Student: The target is a Tox-SHH domain-containing protein from Candidatus Nucleicultrix amoebiphila: MGEYRHTGGHHVHAKKAFEGHINYDPKKGFSISNEYMKSLGIDHLKVTSTQRRLFGELAKSGKPNTLKEHTRIAVESLVSGGEGKLTYNQARNIVSKSLKSLKAANVKTPTTIPWNS

The starting nanobody is: QVQLVESGGGLVQPGGSLRLSCAASRSISDVDYVGWYRQAPGKERESVASHTLFGTINYADSVKGRFTISRDNAKNTVYLQMNSLKPEDTAVYYCTTKSIDEEPRSWGQGTQVTVSS

This is the structural model for those sequences.
Amino acid sequence: MGEYRHTGGHHVHAKKAFEGHINYDPKKGFSISNEYMKSLGIDHLKVTSTQRRLFGELAKSGKPNTLKEHTRIAVESLVSGGEGKLTYNQARNIVSKSLKSLKAANVKTPTTIPWNS
Amino acid sequence: QVQLVESGGGLVQPGGSLRLSCAASRSISDVDYVGWYRQAPGKERESVASHTLFGTINYADSVKGRFTISRDNAKNTVYLQMNSLKPEDTAVYYCTTKSIDEEPRSWGQGTQVTVSS
């Protein structure tokens, strides 16, 4: 786990959420390698599919497009999309690292809702 | 802080059923995680069942098919239906909640479940 430029794989917070943000660099986005996900028995496509579904729900909910809602989606995508291979606490710990990385880079607000606009 | 009060424990014969309740002091409709844990004497506290804000449910393998977690947001109550109880289910049962933006996990006082003939 670490910056995408070193790990490749899955951006824990969806990178499309921050397209055009002045401080966001997707190469530095906190990510999980495909190798790591495979070692846990997690299908990366199921994680991404869950993210896409949950962002669609966010778009329809009328809730504001906030970093808090994106963080909730990141946790749930790992729990549900990972099919129970990660506990809630394990997923929350991973997502907490991603959130800290975004805040340290002064990326505090998403610019869009991914996959649904 | 959310205060949690468990109830519904007691003495039951093997094969019997109990329904545990966990009353919360404030709304649980926006809580990211609700769960049941148990601790037998001399053992570590272990996860039994969990329910996320998005509706994902997980069970420990030892209780799968026998226990059902649910919640009633209108009553601020989390339930654990325990069927086909076994002596190894004997423990103090705790409910807990967690929010993505809160550091400390909230715990109840626990309710004793004893399965003995």

Tutor: Every structure and outcome here is predicted, and nothing comes from binding measurements.

Student: The first trial is F54V with R105W. Binder Phe54 rests against target Leu54, Arg72 and Glu76, while binder Arg105 grazes target Asn89. What happens?

Tutor: The pair is predicted to destabilize the complex greatly, leaving no reliable binding geometry. Valine may be too small to replace the ring, though either mutation could be responsible.

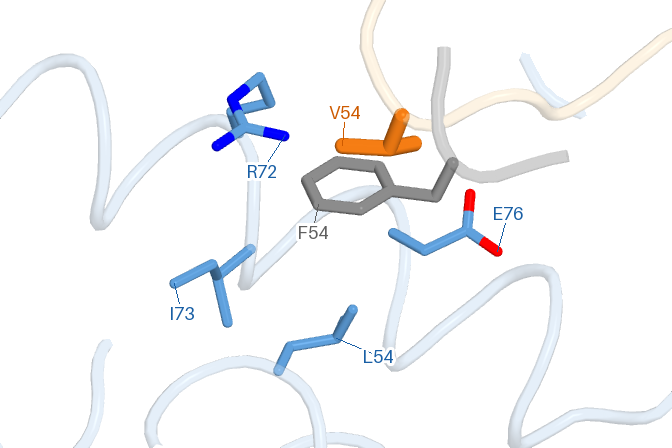
F54V near target Leu54, Arg72 and Glu76, with the old side chain gray, the new one orange and target residues blue. Here and below, any dashes link polar atoms that lie close in one sampled model; the description keeps to bonds found in a majority of the models.

Student: What about F54L with D101E? Binder Asp101 forms a salt bridge with target Lys68.

Tutor: Strong destabilization is predicted again, and the nanobody's placement is uncertain. Leucine keeps the hydrophobic character, so perhaps the flat ring matters, but the longer acid could also hurt.

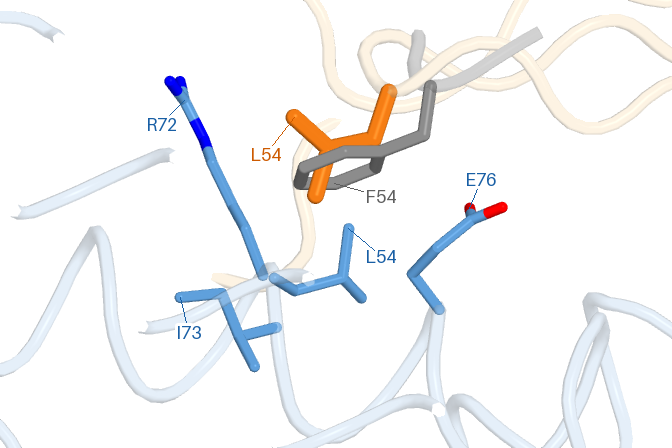
F54L beside target Leu54, Arg72, Ile73 and Glu76.

Student: And T56S with K98D? Binder Thr56 hydrogen-bonds to target Glu76 and touches Val79; binder Lys98 lies against target Tyr88 and hydrogen-bonds to Asn89.

Tutor: These are predicted to stabilize the complex greatly, and this design becomes the template for further mutations. Ser56 keeps the Glu76 bond. Asp98 hydrogen-bonds to Tyr88 and forms a salt bridge with target Arg92. Replacing a positive charge beside that arginine plausibly helps, although neither mutation is tested alone.

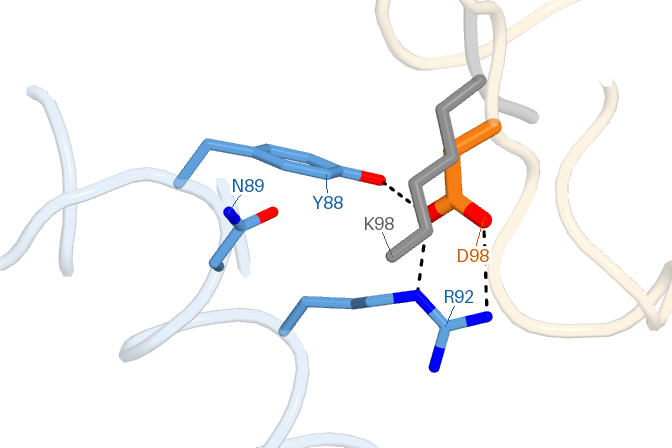
K98D with target Tyr88, Asn89 and Arg92.

Student: Next come I100W and R105E. Binder Ile100 contacts target Thr71, Arg92, Val95 and Ser96, with a backbone hydrogen bond to Arg92. Binder Arg105 now bonds to target Asn89, close to Arg92's like charge.

Tutor: The prediction is a much less stable complex, with no dependable structure to explain it. Tryptophan's bulk may be hard to accommodate in this setting.

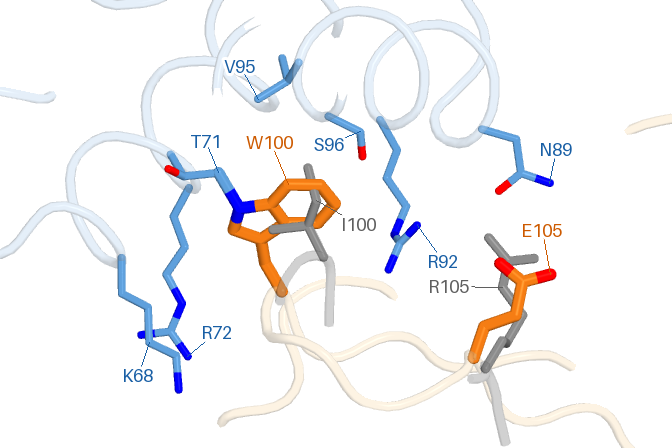
I100W and R105E near target Thr71, Asn89, Arg92 and Ser96.

Student: Suppose I100W comes with D98F, replacing the acid paired with target Arg92?

Tutor: That too is predicted to destabilize the complex severely. No trustworthy contacts emerge, but losing the acid might leave binder Arg105's repulsion with Arg92 uncompensated.

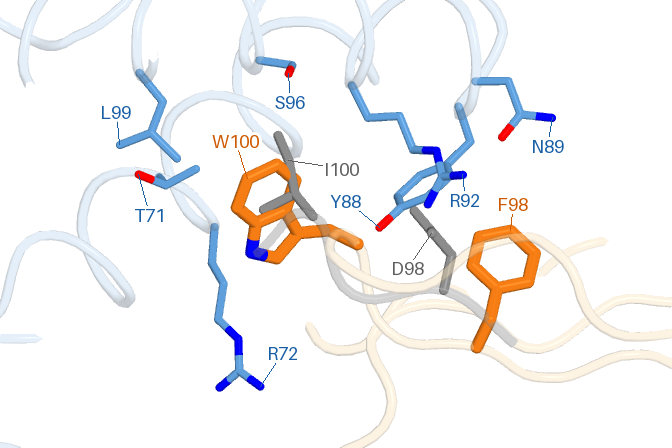
I100W and D98F among target Thr71, Tyr88 and Arg92.

Student: And D98F and I100W plus L53S? Binder Leu53 leans on target Arg72.

Tutor: Predicted stability again falls far below the template's. The binding geometry remains unresolved, so trimming that leucine offers no evident rescue.

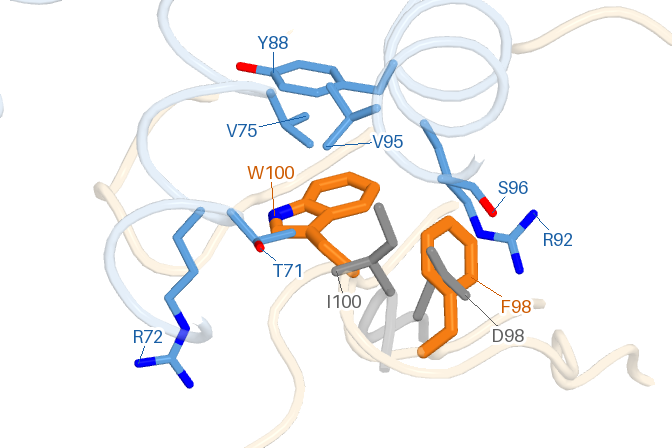
I100W and D98F with target Arg72, Val75, Tyr88 and Arg92.

Student: How about D30N with I100R? Binder Asp30 has a backbone hydrogen bond with target Arg72, and binder Ile100 sits against target Thr71 and Arg92.

Tutor: They are predicted to destabilize the complex sharply, with no convincing placement. Removing an acid and adding a base probably suits this positively charged surface poorly.

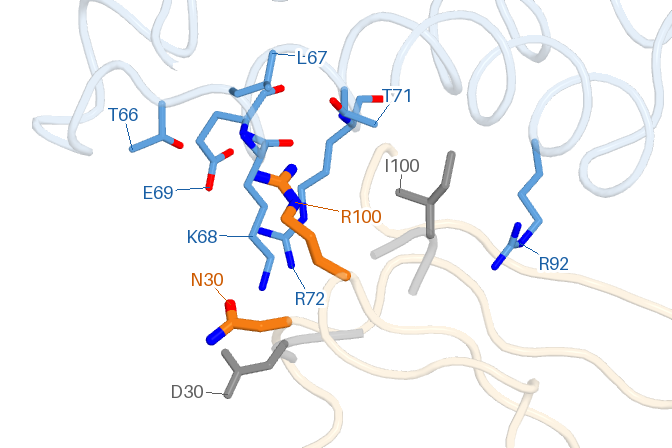
I100R and D30N laid onto the template's pose, near target Lys68, Arg72 and Arg92.

Student: What do D30T and D98E do, at the positions touching target Arg72 and the Tyr88–Arg92 pair?

Tutor: A large destabilization is predicted. Glu98 keeps the aspartate's interactions, but Thr30 only brushes Arg72, and binder Leu53 and Ile100 lose some packing. The interface may shift unfavorably, though the cause is unclear.

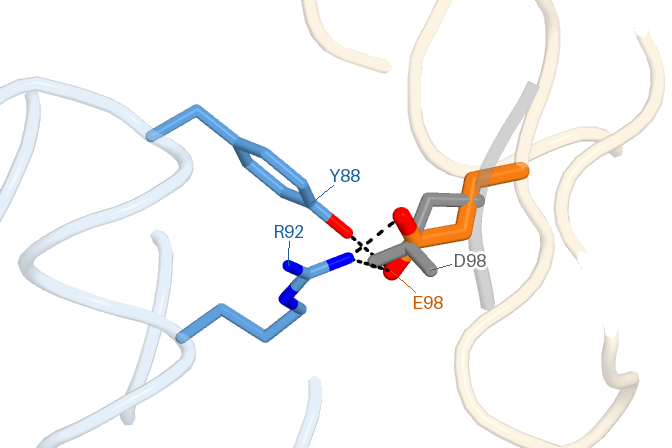
D98E beside target Tyr88 and Arg92.

Student: Then N58Y, I100V and R105E? Binder Asn58 skims target Val79 and Gly84; the other two positions lie by target Arg92.

Tutor: The trio is predicted to destabilize the complex. Neither Tyr58 nor Glu105 finds a lasting partner, and Val100 lacks the target Val95 contact and the backbone bond to Arg92. A looser hold around that arginine may be the cost.

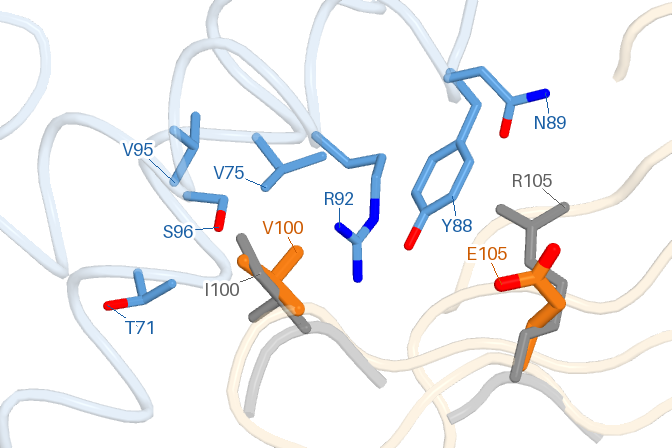
I100V and R105E near target Thr71, Asn89, Arg92 and Val95.

Student: What if I100V accompanies S56A, removing the hydroxyl bonded to target Glu76?

Tutor: Predicted stability is essentially unchanged, and the template stays. Ala56 makes only glancing contacts, while Val100 retains isoleucine's packing partners without its backbone bond. Both hydrogen bonds seem dispensable here.

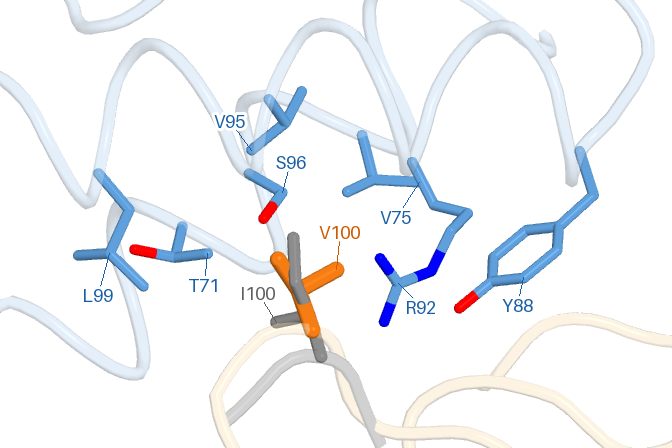
I100V among target Thr71, Arg92, Val95 and Ser96.

Student: Now D98F, I100W and R105E together, replacing the binder's aspartate, isoleucine and arginine around target Arg92?

Tutor: This combination is predicted to stabilize the complex and becomes the template. Phe98 lies against target Tyr88 and Arg92, Trp100 spans target Thr71, Val75, Arg92, Ser96 and Leu99, and Glu105 forms a salt bridge with Arg92. Earlier variants lacking either R105E or D98F fare far worse, so these mutations depend on each other. Glu105 probably takes over the charge pairing, freeing position 98 for a ring.

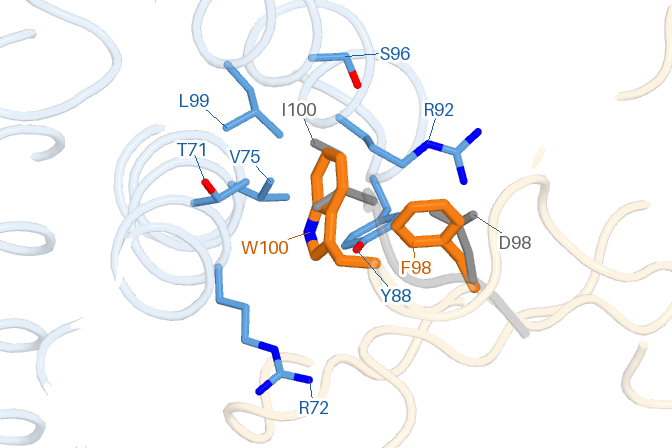
I100W and D98F with target Val75, Tyr88, Arg92 and Leu99.

Student: What about L53Y with W100I, changing the leucine on target Arg72 and that broadly packed tryptophan?

Tutor: The complex is predicted to be greatly destabilized. Tyr53 keeps the Arg72 contact and hydrogen-bonds to target Lys63, but Ile100 reaches only target Thr71. Lost tryptophan packing is the likely explanation, though tyrosine may contribute.

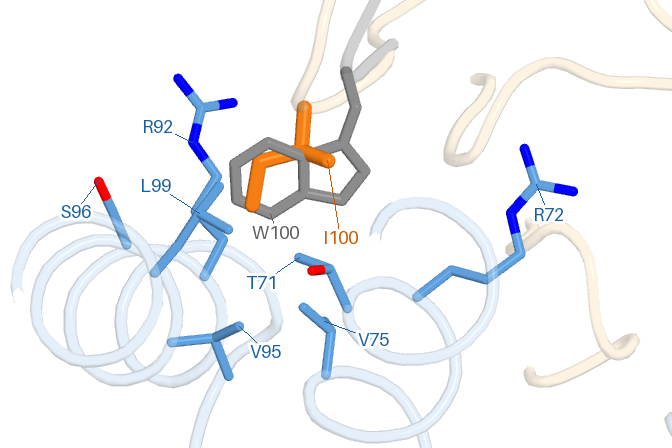
W100I near target Thr71, Val75, Arg92 and Leu99.

Student: And L53S with P104E? Binder Leu53 touches target Arg72, whereas binder Pro104 has no consistent target contact.

Tutor: They are predicted to stabilize the complex, and both enter the template. Neither new residue steadily touches the target. However, target Arg72 gains packing from binder Trp100, which leaves target Leu99, and a salt bridge with binder Asp101. Serine may give Arg72 room, or the added negative charge may help.

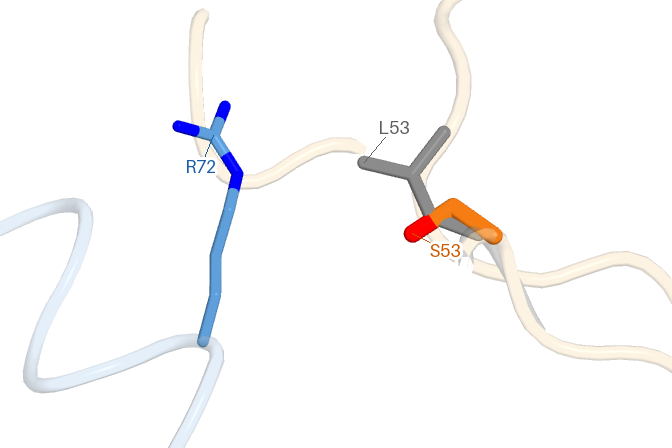
L53S beside target Arg72.

Student: How do S56A and F98I fare? The serine bonds to target Glu76, and the ring covers target Tyr88 and Arg92.

Tutor: They are predicted to destabilize the complex heavily, with no reliable arrangement. Since S56A is tolerated in an earlier design, suspicion falls on losing the ring.

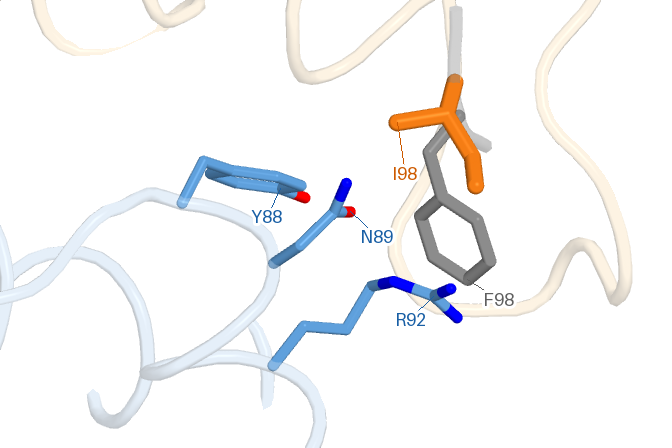
F98I with target Tyr88, Asn89 and Arg92.

Student: What of D32N with F54Y? Binder Asp32 forms a salt bridge with target Arg72; binder Phe54 nestles among target Leu54, Arg72, Ile73 and Glu76.

Tutor: A steep loss of stability is predicted, and the contacts cannot be trusted. Asparagine gives up the charge pairing, while tyrosine's hydroxyl might crowd the ring's site.

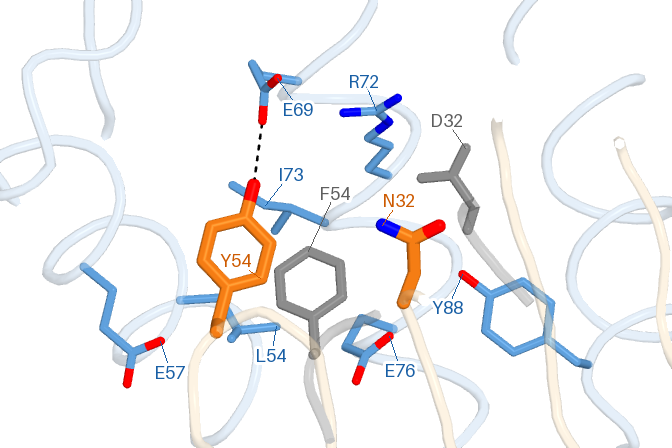
F54Y and D32N near target Leu54, Arg72, Ile73 and Glu76.

Student: And D32I, F54R and F98V, replacing that same acid and the rings against target Arg72 and Tyr88?

Tutor: These are predicted to destabilize the complex greatly, without a credible binding geometry. Lost aromatic packing and extra positive charge near Arg72 are plausible causes.

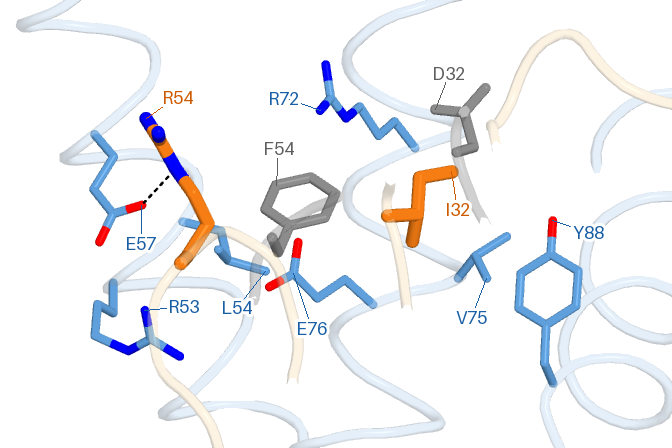
F54R and D32I near target Leu54, Arg72 and Glu76.

Student: Which design comes out best overall?

Tutor: The one carrying L53S, T56S, K98F, I100W, P104E and R105E, predicted to form a far more stable complex than the start: QVQLVESGGGLVQPGGSLRLSCAASRSISDVDYVGWYRQAPGKERESVASHTSFGSINYADSVKGRFTISRDNAKNTVYLQMNSLKPEDTAVYYCTTFSWDEEEESWGQGTQVTVSS

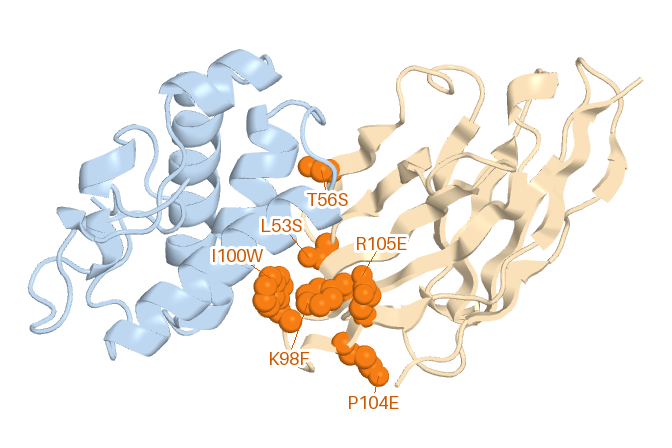
The final complex, with the target pale blue, the binder pale orange and side chains differing from the start as orange spheres.

Student: So what does this target want from a binder?

Tutor: The predictions favor aromatic packing combined with acids facing the target's basic residues. Binder Phe54 sits by target Leu54 and Ile73, binder Phe98 against target Tyr88 and Arg92, and binder Trp100 across target Thr71, Arg72, Val75 and Arg92. Among the binder's acids, Asp32 pairs with target Arg72, Asp101 with target Lys68 and Arg72, and Glu105 with target Arg92. Small serines suit binder positions 53 and 56.

They favor introducing Phe98, Trp100 and Glu105 together. Once those are in place, avoid swapping the rings for aliphatic side chains. Replacing Phe54, neutralizing Asp32 and adding positive charge near the target's arginines also look unfavorable, although each warning rests on combined mutations.